Target, the Orc1/cdc6 family replication initiation protein from Halobacterium salinarum (possibly one domain of it): MADRAAGDARAGIALLRSAVERAVAGDCDQITRAIVEDVEEEARAEMRTHRVRELDTDKRLLYEIIQEAGDVDAGTLHARYEDRSQDPVARSTRRKYLGRLVEYELIAVEGSGRGKRYLQPEVED

Starting binder, the first reference: SSAEAFKRLVRIIIKPLRFMVEMFSKEEYKRMPKEQQIKDLEELIDLVKELMKAVKKSDDPDSKELMEELEEIEEDLEKILKEVKD

The two are predicted to dock like this:
């Protein structure tokens, strides 16, 4: 665990050094959209990893149920959460947590109202 | 255009910079030797300052917002560095 934090810091600094050097050199047109997209995706992946580590018990349980199912309707999600939680929070609180998970790009949502489905986000690679 | 590509690259860089600021504050990272923490922080501060110089040369209206974000990040990193050195 401690070694991972050191490795993440060095990897992050190396990535940032490369990106800053390109920006400072003014080679942005020649560096191309592919490099920008690569840096963008790596930053998103790092943020997702960090946010998963920071999830509290209830958010983590919701996240894990969705990951295990791949795609799950809202009713089934709530039922599985209620079955596995030792001290479940209210459904309205769960909806707030699910919204936070979407904001973090850890899950995606399709549909609306009672037809909502929760799923793993598409990975562009 | 070159100006738009530059601004996009800077915006993309700002997010992982903010993540790094948060990571340096964590207890897991603070367990590392102080010398390593100082080296990592000083290197990152130098990178942020170099990026700030490049943004300052830009004549685009959005440069003001980008500069403000970078200044906030630089200040946060300097604060952490001071705490590590104490």
């Amino acid at each position: 665990m401690a070694d991972r934090a050191a490795g993440d810091a060095r990897a992050g600094i190396a990535l940032l050094r490369s990106a800053v050097e390109r920006a400072v050199a003014g080679d942005c047109d020649q560096i191309t959209r592919a490099i920008v997209e690569d840096v963008e995706e790596e930053a998103r992946a790092e943020m997702r990893t960090h946010r998963v580590r920071e999830l509290d018990t209830d958010k983590r349980l919701l996240y894990e149920i969705i990951q295990e199912a791949g795609d799950v309707d809202a009713g089934t999600l709530h039922a599985r959460y209620e079955d596995r939680s030792q001290d479940p929070v209210a459904r309205s609180t769960r909806r707030k947590y699910l919204g936070r998970l979407v904001e973090y790009e850890l899950i995606a949502v399709e549909g609306s109202g009672r037809g909502k489905r929760y799923l793993q986000p598409e990975v562009e690679d | 255009s070159s100006a738009e590509a530059f601004k996009r690259l800077v915006r993309i860089i700002i997010k992982p910079l903010r993540f790094m600021v948060e990571m340096f504050s964590k207890e897991e990272y603070k367990r590392m030797p102080k010398e390593q923490q100082i080296k990592d922080l000083e290197e990152l501060i130098d990178l942020v300052k170099e990026l700030m110089k490049a943004v300052k040369k830009s004549d685009d209206p959005d440069s003001k917002e980008l500069m403000e974000e970078l200044e906030e990040i630089e200040e946060d990193l300097e604060k952490i560095l001071k705490e590590v050195k104490d």

Everything below, structures and outcomes alike, was computed; none of these binders has been made or tested, so real binding is unknown.

## Mutant 1: positions 24 and 32

The substitutions were tyrosine in place of Phe24, on helix 1, and arginine in place of Met32, in the loop after helix 2. The mutant ranked about level with the starting design, which stayed the reference. Tyr24 kept the light contact Phe24 had with the target's Ala9 and Ile13. Met32 had rested against the target's Ala6, while Arg32 only grazed Ala6 and Ala9. Swapping a greasy side chain for a charged one probably gained little beside alanines.

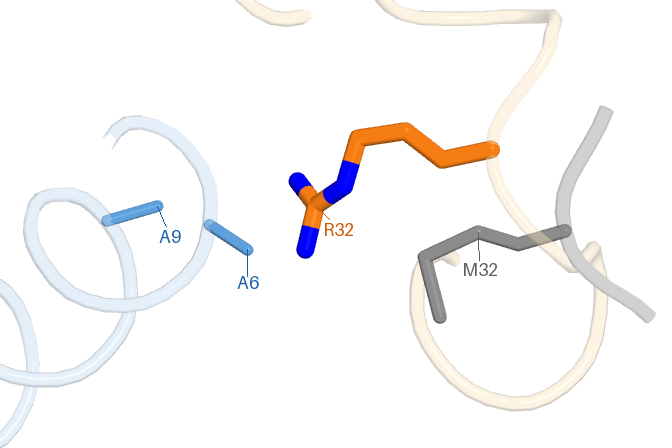
Arginine in place of binder Met32, near the target's Ala6 and Ala9; the old side chain is gray, the new one orange and the target's residues blue. Each close-up shows one of several predicted models, with close polar atoms joined by dashes; the discussion ignores those that don't recur across predictions.

## Mutant 2: positions 5, 12 and 32

Three substitutions came together: leucine in place of Ala5, threonine in place of Ile12 (both helix 1), and leucine in place of Met32. The modelled interaction became much stronger, and this mutant became the reference. Ala5 had only brushed the target's Cys28; Leu5 packed against its Ile31, Thr32, Arg33 and Val36. Thr12 gave up Val36 but kept Val39 and Glu40, adding a hydrogen bond to Glu40. Leu32 touched Ala2, Ala5 and Ala6, where Met32 had reached only Ala6. The larger side chain at position 5 probably contributed, though the three effects were not separated.

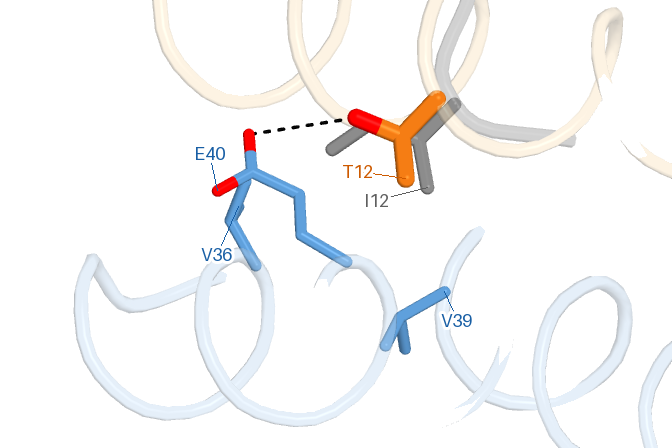
Threonine in place of binder Ile12, with the target's Val36, Val39 and Glu40.

## Mutant 3: positions 24, 40 and 47

Tyrosine in place of Phe24 returned, now with asparagine in place of Asp40 and isoleucine in place of Leu47, both on helix 3. The mutant ranked worse, and the reference was kept. The new side chains changed little: Asn40 still packed on the target's Ile13, and Ile47 still met its Leu16, Arg17 and Val20. Elsewhere, binder Met20 and Tyr29 lost their packing on the target's Ala9, and Met23 lost Asp8. The contacts do not show which substitution was responsible.

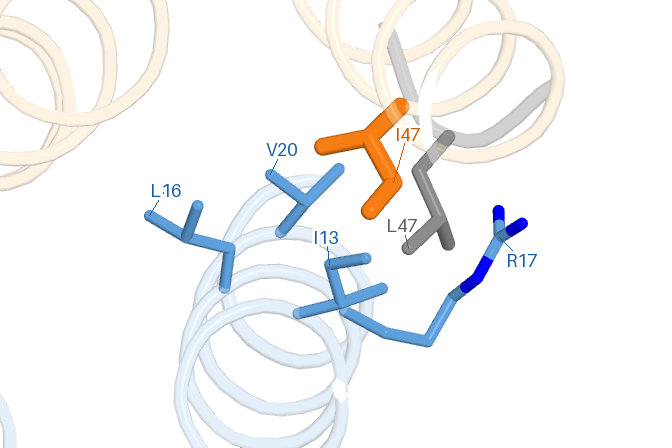
Isoleucine in place of binder Leu47, with the target's Ile13, Leu16, Arg17 and Val20.

## Mutant 4: positions 6 and 43

Here leucine stood in place of Phe6, on helix 1, and glutamine in place of Glu43, on helix 3. By the model, this mutant was far less likely to bind, so the reference did not change. Phe6 had packed on the target's Ile31, whereas Leu6 made only slight contact with Val24 and Ile31. Gln43 lost the salt bridge Glu43 had made with the target's Arg17, as expected for a neutral side chain. Both changes weakened local contacts, so the blame stayed shared.

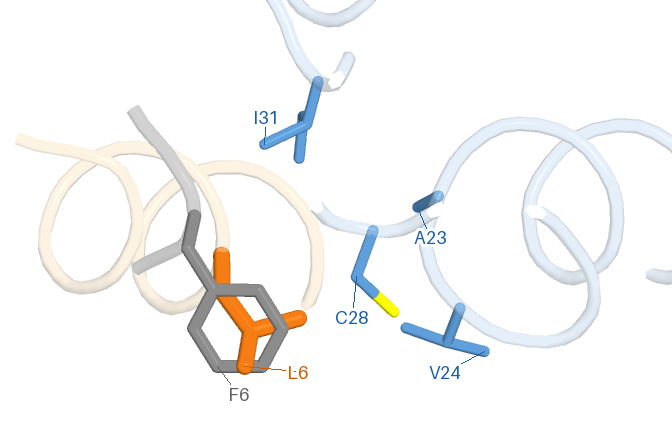
Leucine in place of binder Phe6, with the target's Ala23, Val24, Cys28 and Ile31.

## Mutant 5: positions 2, 5 and 9

All three substitutions lay on helix 1: tyrosine in place of Ser2, phenylalanine in place of Leu5 and phenylalanine in place of Leu9. The set was expected to hurt badly, and the reference stood. In that reference, Ser2 touched the target's Cys28, Leu5 packed on Ile31, Thr32, Arg33 and Val36, and Leu9 sat among Ala23, Ile31, Val36 and Val39. The model could not place the mutant reliably, so there were no new contacts to read. Three added aromatic rings may simply have been too bulky for this stretch.

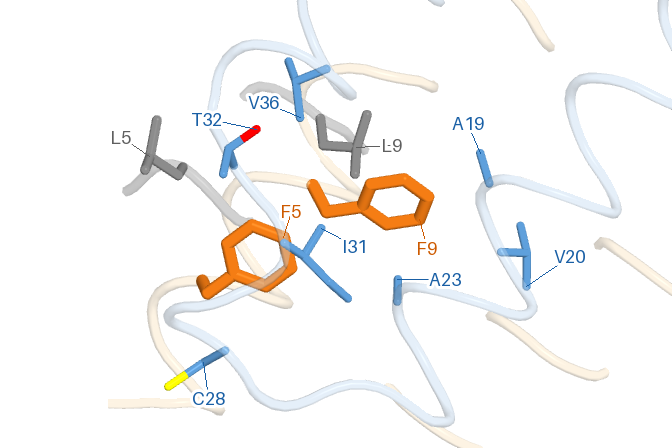
Phenylalanine in place of binder Leu5 and Leu9, with the target's Ala19, Val20, Ala23, Cys28, Ile31, Thr32 and Val36.

## Mutant 6: positions 13 and 23

Tryptophan in place of Ile13 was paired with serine in place of Met23, both on helix 1. The mutant ranked far worse, leaving the reference as it was. Ile13 had packed on the target's Ala19 and Val20, and Met23 on its Asp8 and Ala9. No trustworthy placement emerged for the replacements. Tryptophan's size may have been a poor match for the space Ile13 filled, but the loss of Met23 could also have mattered.

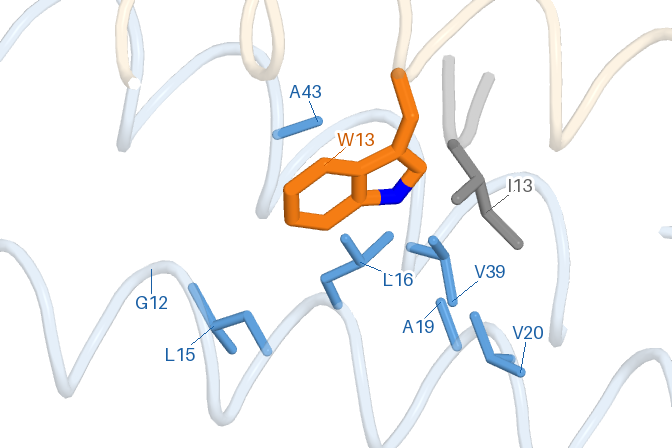
Tryptophan in place of binder Ile13, with the target's Gly12, Leu15, Leu16, Ala19, Val20, Val39 and Ala43.

## Mutant 7: positions 16 and 43

Phenylalanine in place of Pro16, on helix 1, accompanied glutamine in place of Glu43, seen earlier in mutant 4. The modelled interaction got stronger, and the mutant became the new reference. Pro16 had met only the target's Leu16 and Ala43; Phe16 also reached Gly12, Leu15, Glu46 and Met47. Gln43 exchanged the salt bridge to the target's Arg17 for a hydrogen bond. The broader contact of the larger, aromatic side chain is a plausible reason for the gain, although the pair was not split.

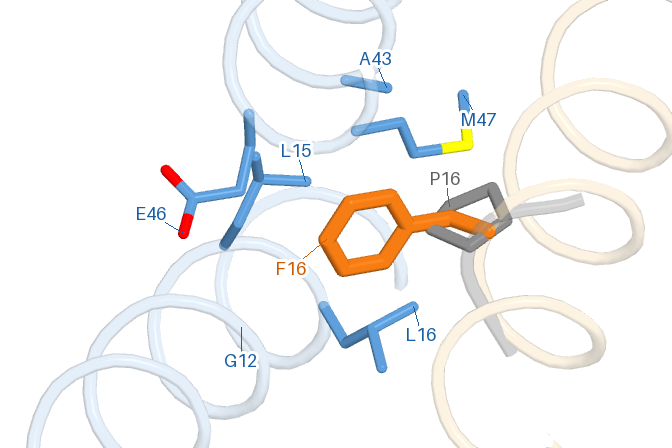
Phenylalanine in place of binder Pro16, with the target's Gly12, Leu15, Leu16, Ala43, Glu46 and Met47.

## Mutant 8: positions 5, 13 and 19

Helix 1 took glutamate in place of Leu5, phenylalanine in place of Ile13 and leucine in place of Phe19. Binding was predicted to weaken greatly, and the reference held. Leu5 had packed on the target's Ile31, Thr32, Arg33 and Val36, Ile13 on its Ala19 and Val20, and Phe19 on its Met47, His50 and Arg51. Again the model settled on no dependable arrangement. Placing a charge where Leu5 met greasy residues was one likely cost among three candidates.

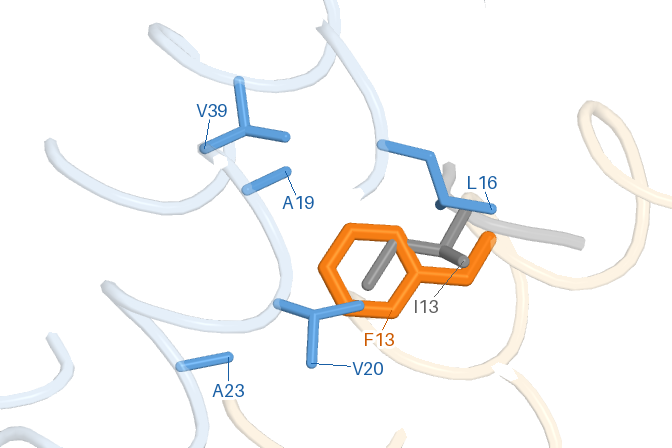
Phenylalanine in place of binder Ile13, with the target's Leu16, Ala19, Val20, Ala23 and Val39.

## Mutant 9: positions 9 and 36

Arginine in place of Leu9, on helix 1, came with phenylalanine in place of Gln36, on helix 3. This mutant was much less likely to bind, by the model, and was not carried forward. Leu9 had packed on the target's Arg22, Ala23 and Val39. Arg9 touched Ala23 and Val36 and formed a salt bridge with Asp27, yet neighboring Leu5 lost Ile31, Thr32 and Val36. Phe36 made only faint contact with the target's Arg10. The new charge pair probably did not repay the lost hydrophobic packing.

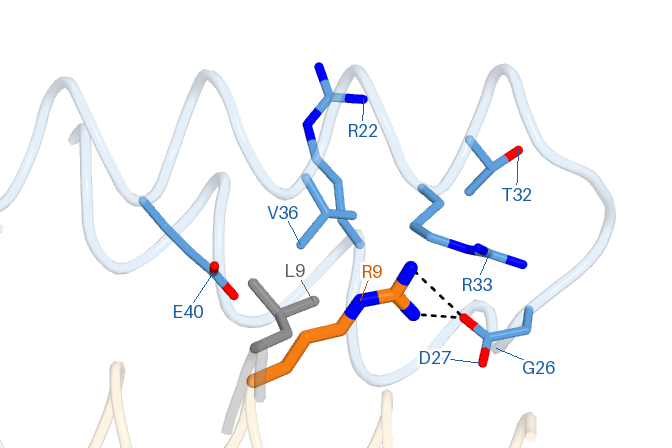
Arginine in place of binder Leu9, with the target's Arg22, Gly26, Asp27, Thr32, Arg33, Val36 and Glu40.

## Mutant 10: positions 28, 44 and 51

The substitutions were arginine in place of Glu28 on helix 2, and tyrosine in place of Leu44 and alanine in place of Leu51 on helix 3. Together they ranked worse, so the reference remained. Glu28 had sat near the like-charged Glu54 of the target; Arg28 formed a salt bridge with it and a hydrogen bond to the backbone of Met1. Tyr44 kept Leu16 and added contacts with Gly12 and Ile13, plus hydrogen bonds to the backbone of Ala9 and Ile13. Ala51 kept only a slight touch on Val20. These mostly favorable local contacts do not explain the result.

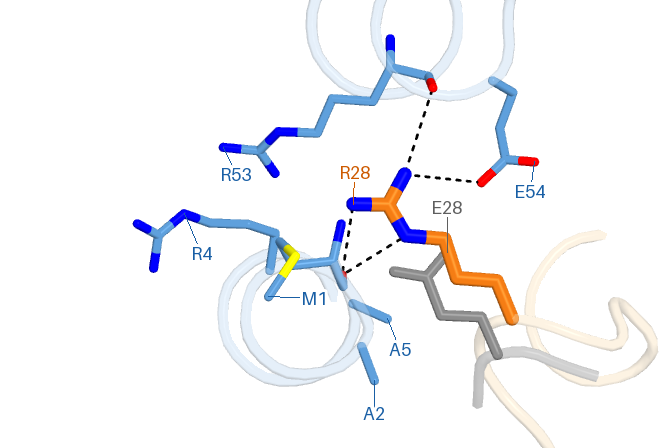
Arginine in place of binder Glu28, with the target's Met1, Ala2, Arg4, Ala5, Arg53 and Glu54.

## Mutant 11: positions 40 and 75

Leucine replaced Asp40 on helix 3, and lysine replaced Glu75 on helix 4. The prediction barely moved, and the reference was retained. Asp40 and Leu40 both packed on the target's Ile13, while position 75 had no steady target contact in either version. That unchanged local picture fits the flat outcome.

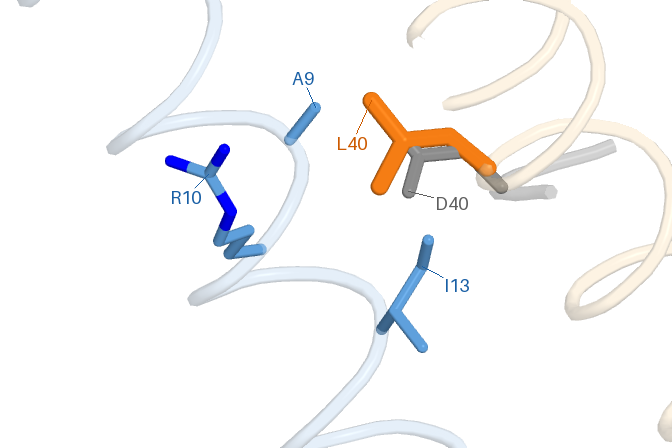
Leucine in place of binder Asp40, with the target's Ala9, Arg10 and Ile13.

## Mutant 12: positions 16, 19 and 51

Lysine in place of Phe16, glutamate in place of Phe19 and methionine in place of Leu51 were combined. The modelled interaction got weaker, and the reference stayed. Lys16 kept the target's Leu16 and gained a salt bridge with Glu46, but lost the rest of Phe16's broad contact. Glu19 held none of the target's Met47, His50 and Arg51, while Met51 packed on Val20 and Ala23. Losing two aromatic side chains likely outweighed those gains.

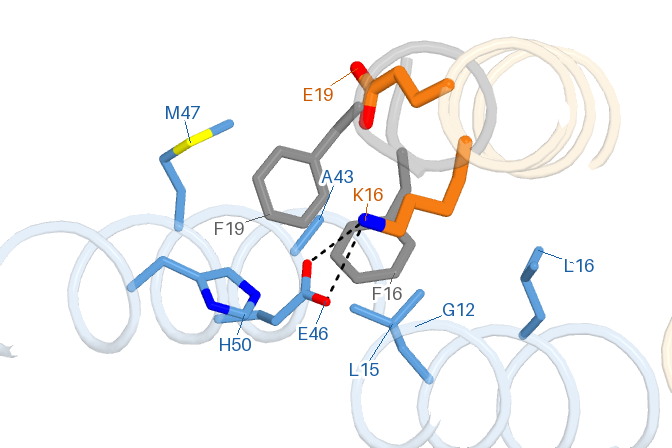
Lysine in place of binder Phe16 and glutamate in place of Phe19, with the target's Gly12, Leu15, Leu16, Ala43, Glu46, Met47 and His50.

## Mutant 13: positions 12, 16 and 19

Helix 1 received leucine in place of Thr12, asparagine in place of Phe16 and tryptophan in place of Phe19. The combination was expected to hurt, and nothing was carried forward. Leu12 still packed on the target's Val39 and Glu40, and Trp19 on its Met47 and His50. Asn16 only skimmed Leu15, Leu16 and Ala43. A small polar side chain probably filled Phe16's place poorly, though binder Lys15 and Glu22 also lost salt bridges to the target's Glu105 and Arg51.

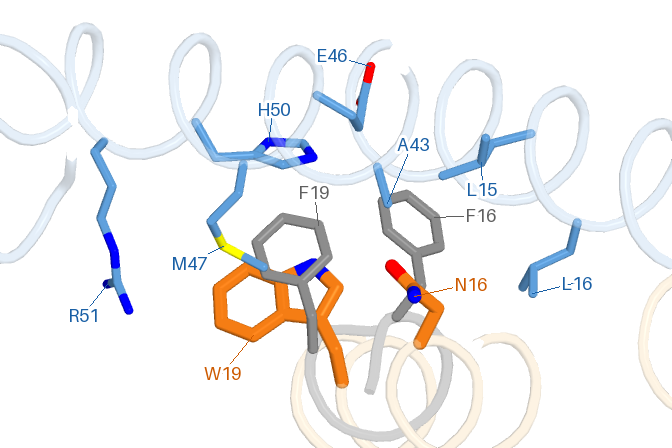
Asparagine in place of binder Phe16 and tryptophan in place of Phe19, with the target's Leu15, Leu16, Ala43, Glu46, Met47, His50 and Arg51.

## Mutant 14: positions 36 and 43

Methionine in place of Gln36 and threonine in place of Gln43 both fell on helix 3. The mutant ranked about the same, so the reference was unchanged. Met36 touched the target's Ala6 and Arg10 only lightly, much as Gln36 had touched Ala6. Thr43 lost the hydrogen bond to Arg17, keeping slight contact with it and Ile13. Binder Asp40 gained a salt bridge with the target's Arg10, which may have offset that loss.

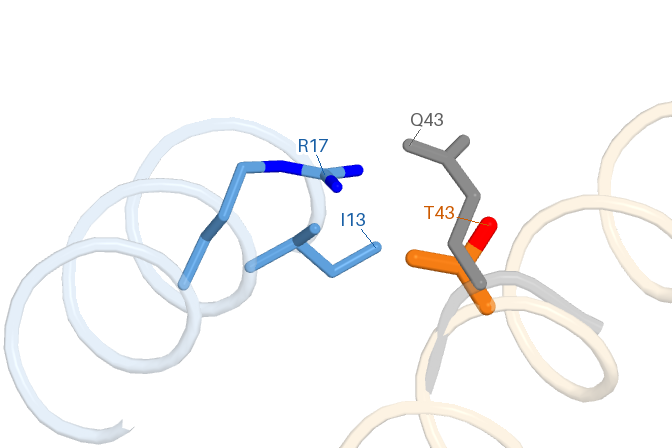
Threonine in place of binder Gln43, with the target's Ile13 and Arg17.

## Mutant 15: positions 16, 17 and 50

Proline in place of Phe16 and tyrosine in place of Leu17, on helix 1, joined aspartate in place of Glu50, on helix 3. Binding was predicted to be weaker, and the reference stood. Pro16 kept the target's Leu15, Leu16 and Ala43 but lost Gly12, Glu46 and Met47. Tyr17 still packed on Leu16, and position 50 made only light contact either way. The smaller reach at position 16 is the likeliest clue, but not an isolated cause.

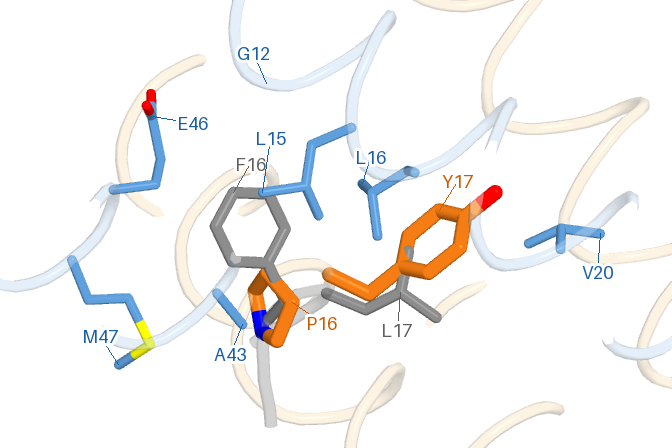
Proline in place of binder Phe16 and tyrosine in place of Leu17, with the target's Gly12, Leu15, Leu16, Val20, Ala43, Glu46 and Met47.

## Mutant 16: positions 5 and 20

Histidine in place of Leu5 and leucine in place of Met20 were both on helix 1. There was no clear predicted change, and the reference remained in place. His5 kept the target's Ile31, Thr32 and Arg33, lost Val36, and gained hydrogen bonds to the backbone of Ile31 and Arg33. Leu20 kept Gly12 and added Leu16. The new polar contacts may have balanced the lost greasy one.

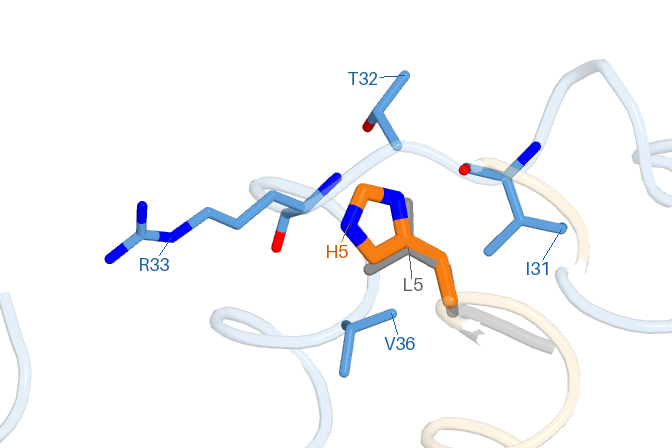
Histidine in place of binder Leu5, with the target's Ile31, Thr32, Arg33 and Val36.

## Mutant 17: positions 2, 6 and 26

Glutamate in place of Ser2 and aspartate in place of Phe6, on helix 1, were joined by methionine in place of Lys26, in the following loop. The mutant ranked worse, and the reference was kept. The whole binder shifted in the model. Glu2 lost Ser2's contact with the target's Cys28, and Asp6 replaced packing on Ala23 and Ile31 with hydrogen bonds, including one to the backbone of Asp29. Met26 packed on Met47. Trading an aromatic side chain for a charged one probably cost hydrophobic contact.

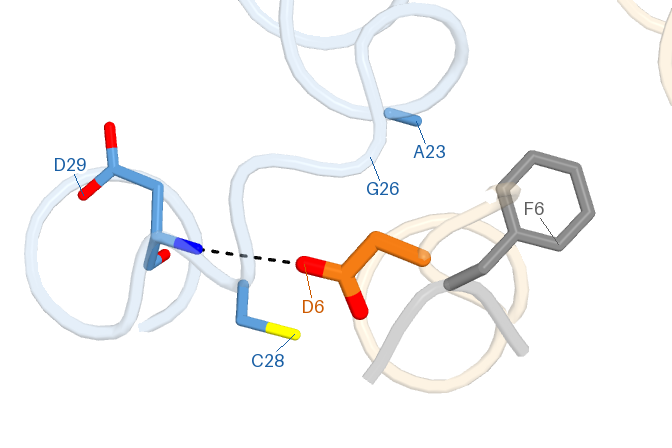
Aspartate in place of binder Phe6, with the old binder laid onto the new pose and the target's Ala23, Gly26, Cys28 and Asp29.

## Best design and what the target favors

Mutant 7 finished as the overall best, predicted to be far better than the starting design: SSAELFKRLVRTIIKFLRFMVEMFSKEEYKRLPKEQQIKDLEQLIDLVKELMKAVKKSDDPDSKELMEELEEIEEDLEKILKEVKD

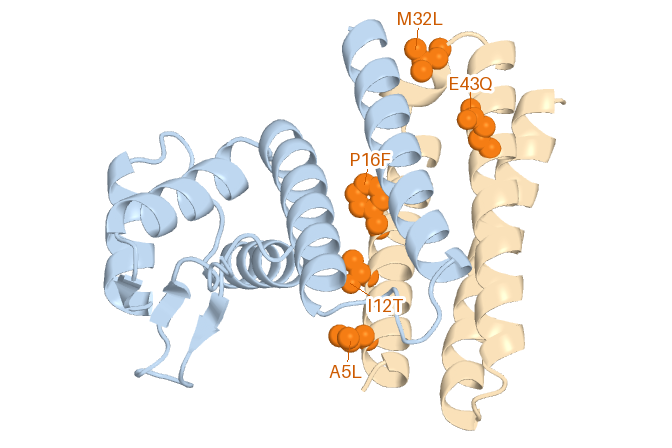
The whole final complex, with the target pale blue, the binder pale orange and the side chains that differ from the start shown as orange spheres.

The predictions favor a mostly hydrophobic helix 1. Leucine at position 5 suits the target's Ile31, Thr32, Arg33 and Val36; histidine ranked about level, while phenylalanine and glutamate appeared only in failed combinations. Phe6, Leu9 and Ile13 are best kept: every mutant that changed one of them ranked worse, usually by a wide margin, though always with other substitutions present.

Position 16 favors a large aromatic side chain that spans the target's Leu15, Leu16, Ala43 and Met47. Proline, lysine and asparagine there all came in weaker mutants. Phe19, beside Met47, His50 and Arg51, also looks worth keeping, with the same doubt about accompanying changes. Threonine at position 12 and leucine at position 32 arrived in a much stronger mutant, but their separate shares are unknown.

Helix 3 looks more forgiving in places. Position 40 accepted leucine, and position 43 accepted threonine in place of glutamine, with little predicted effect. Extra polar contacts are no guarantee: new salt bridges at positions 9, 16 and 28 all appeared in mutants that ranked worse. What the predictions advise against is giving up helix 1's greasy packing for charge, or crowding it with bulkier rings at positions 5, 9 and 13.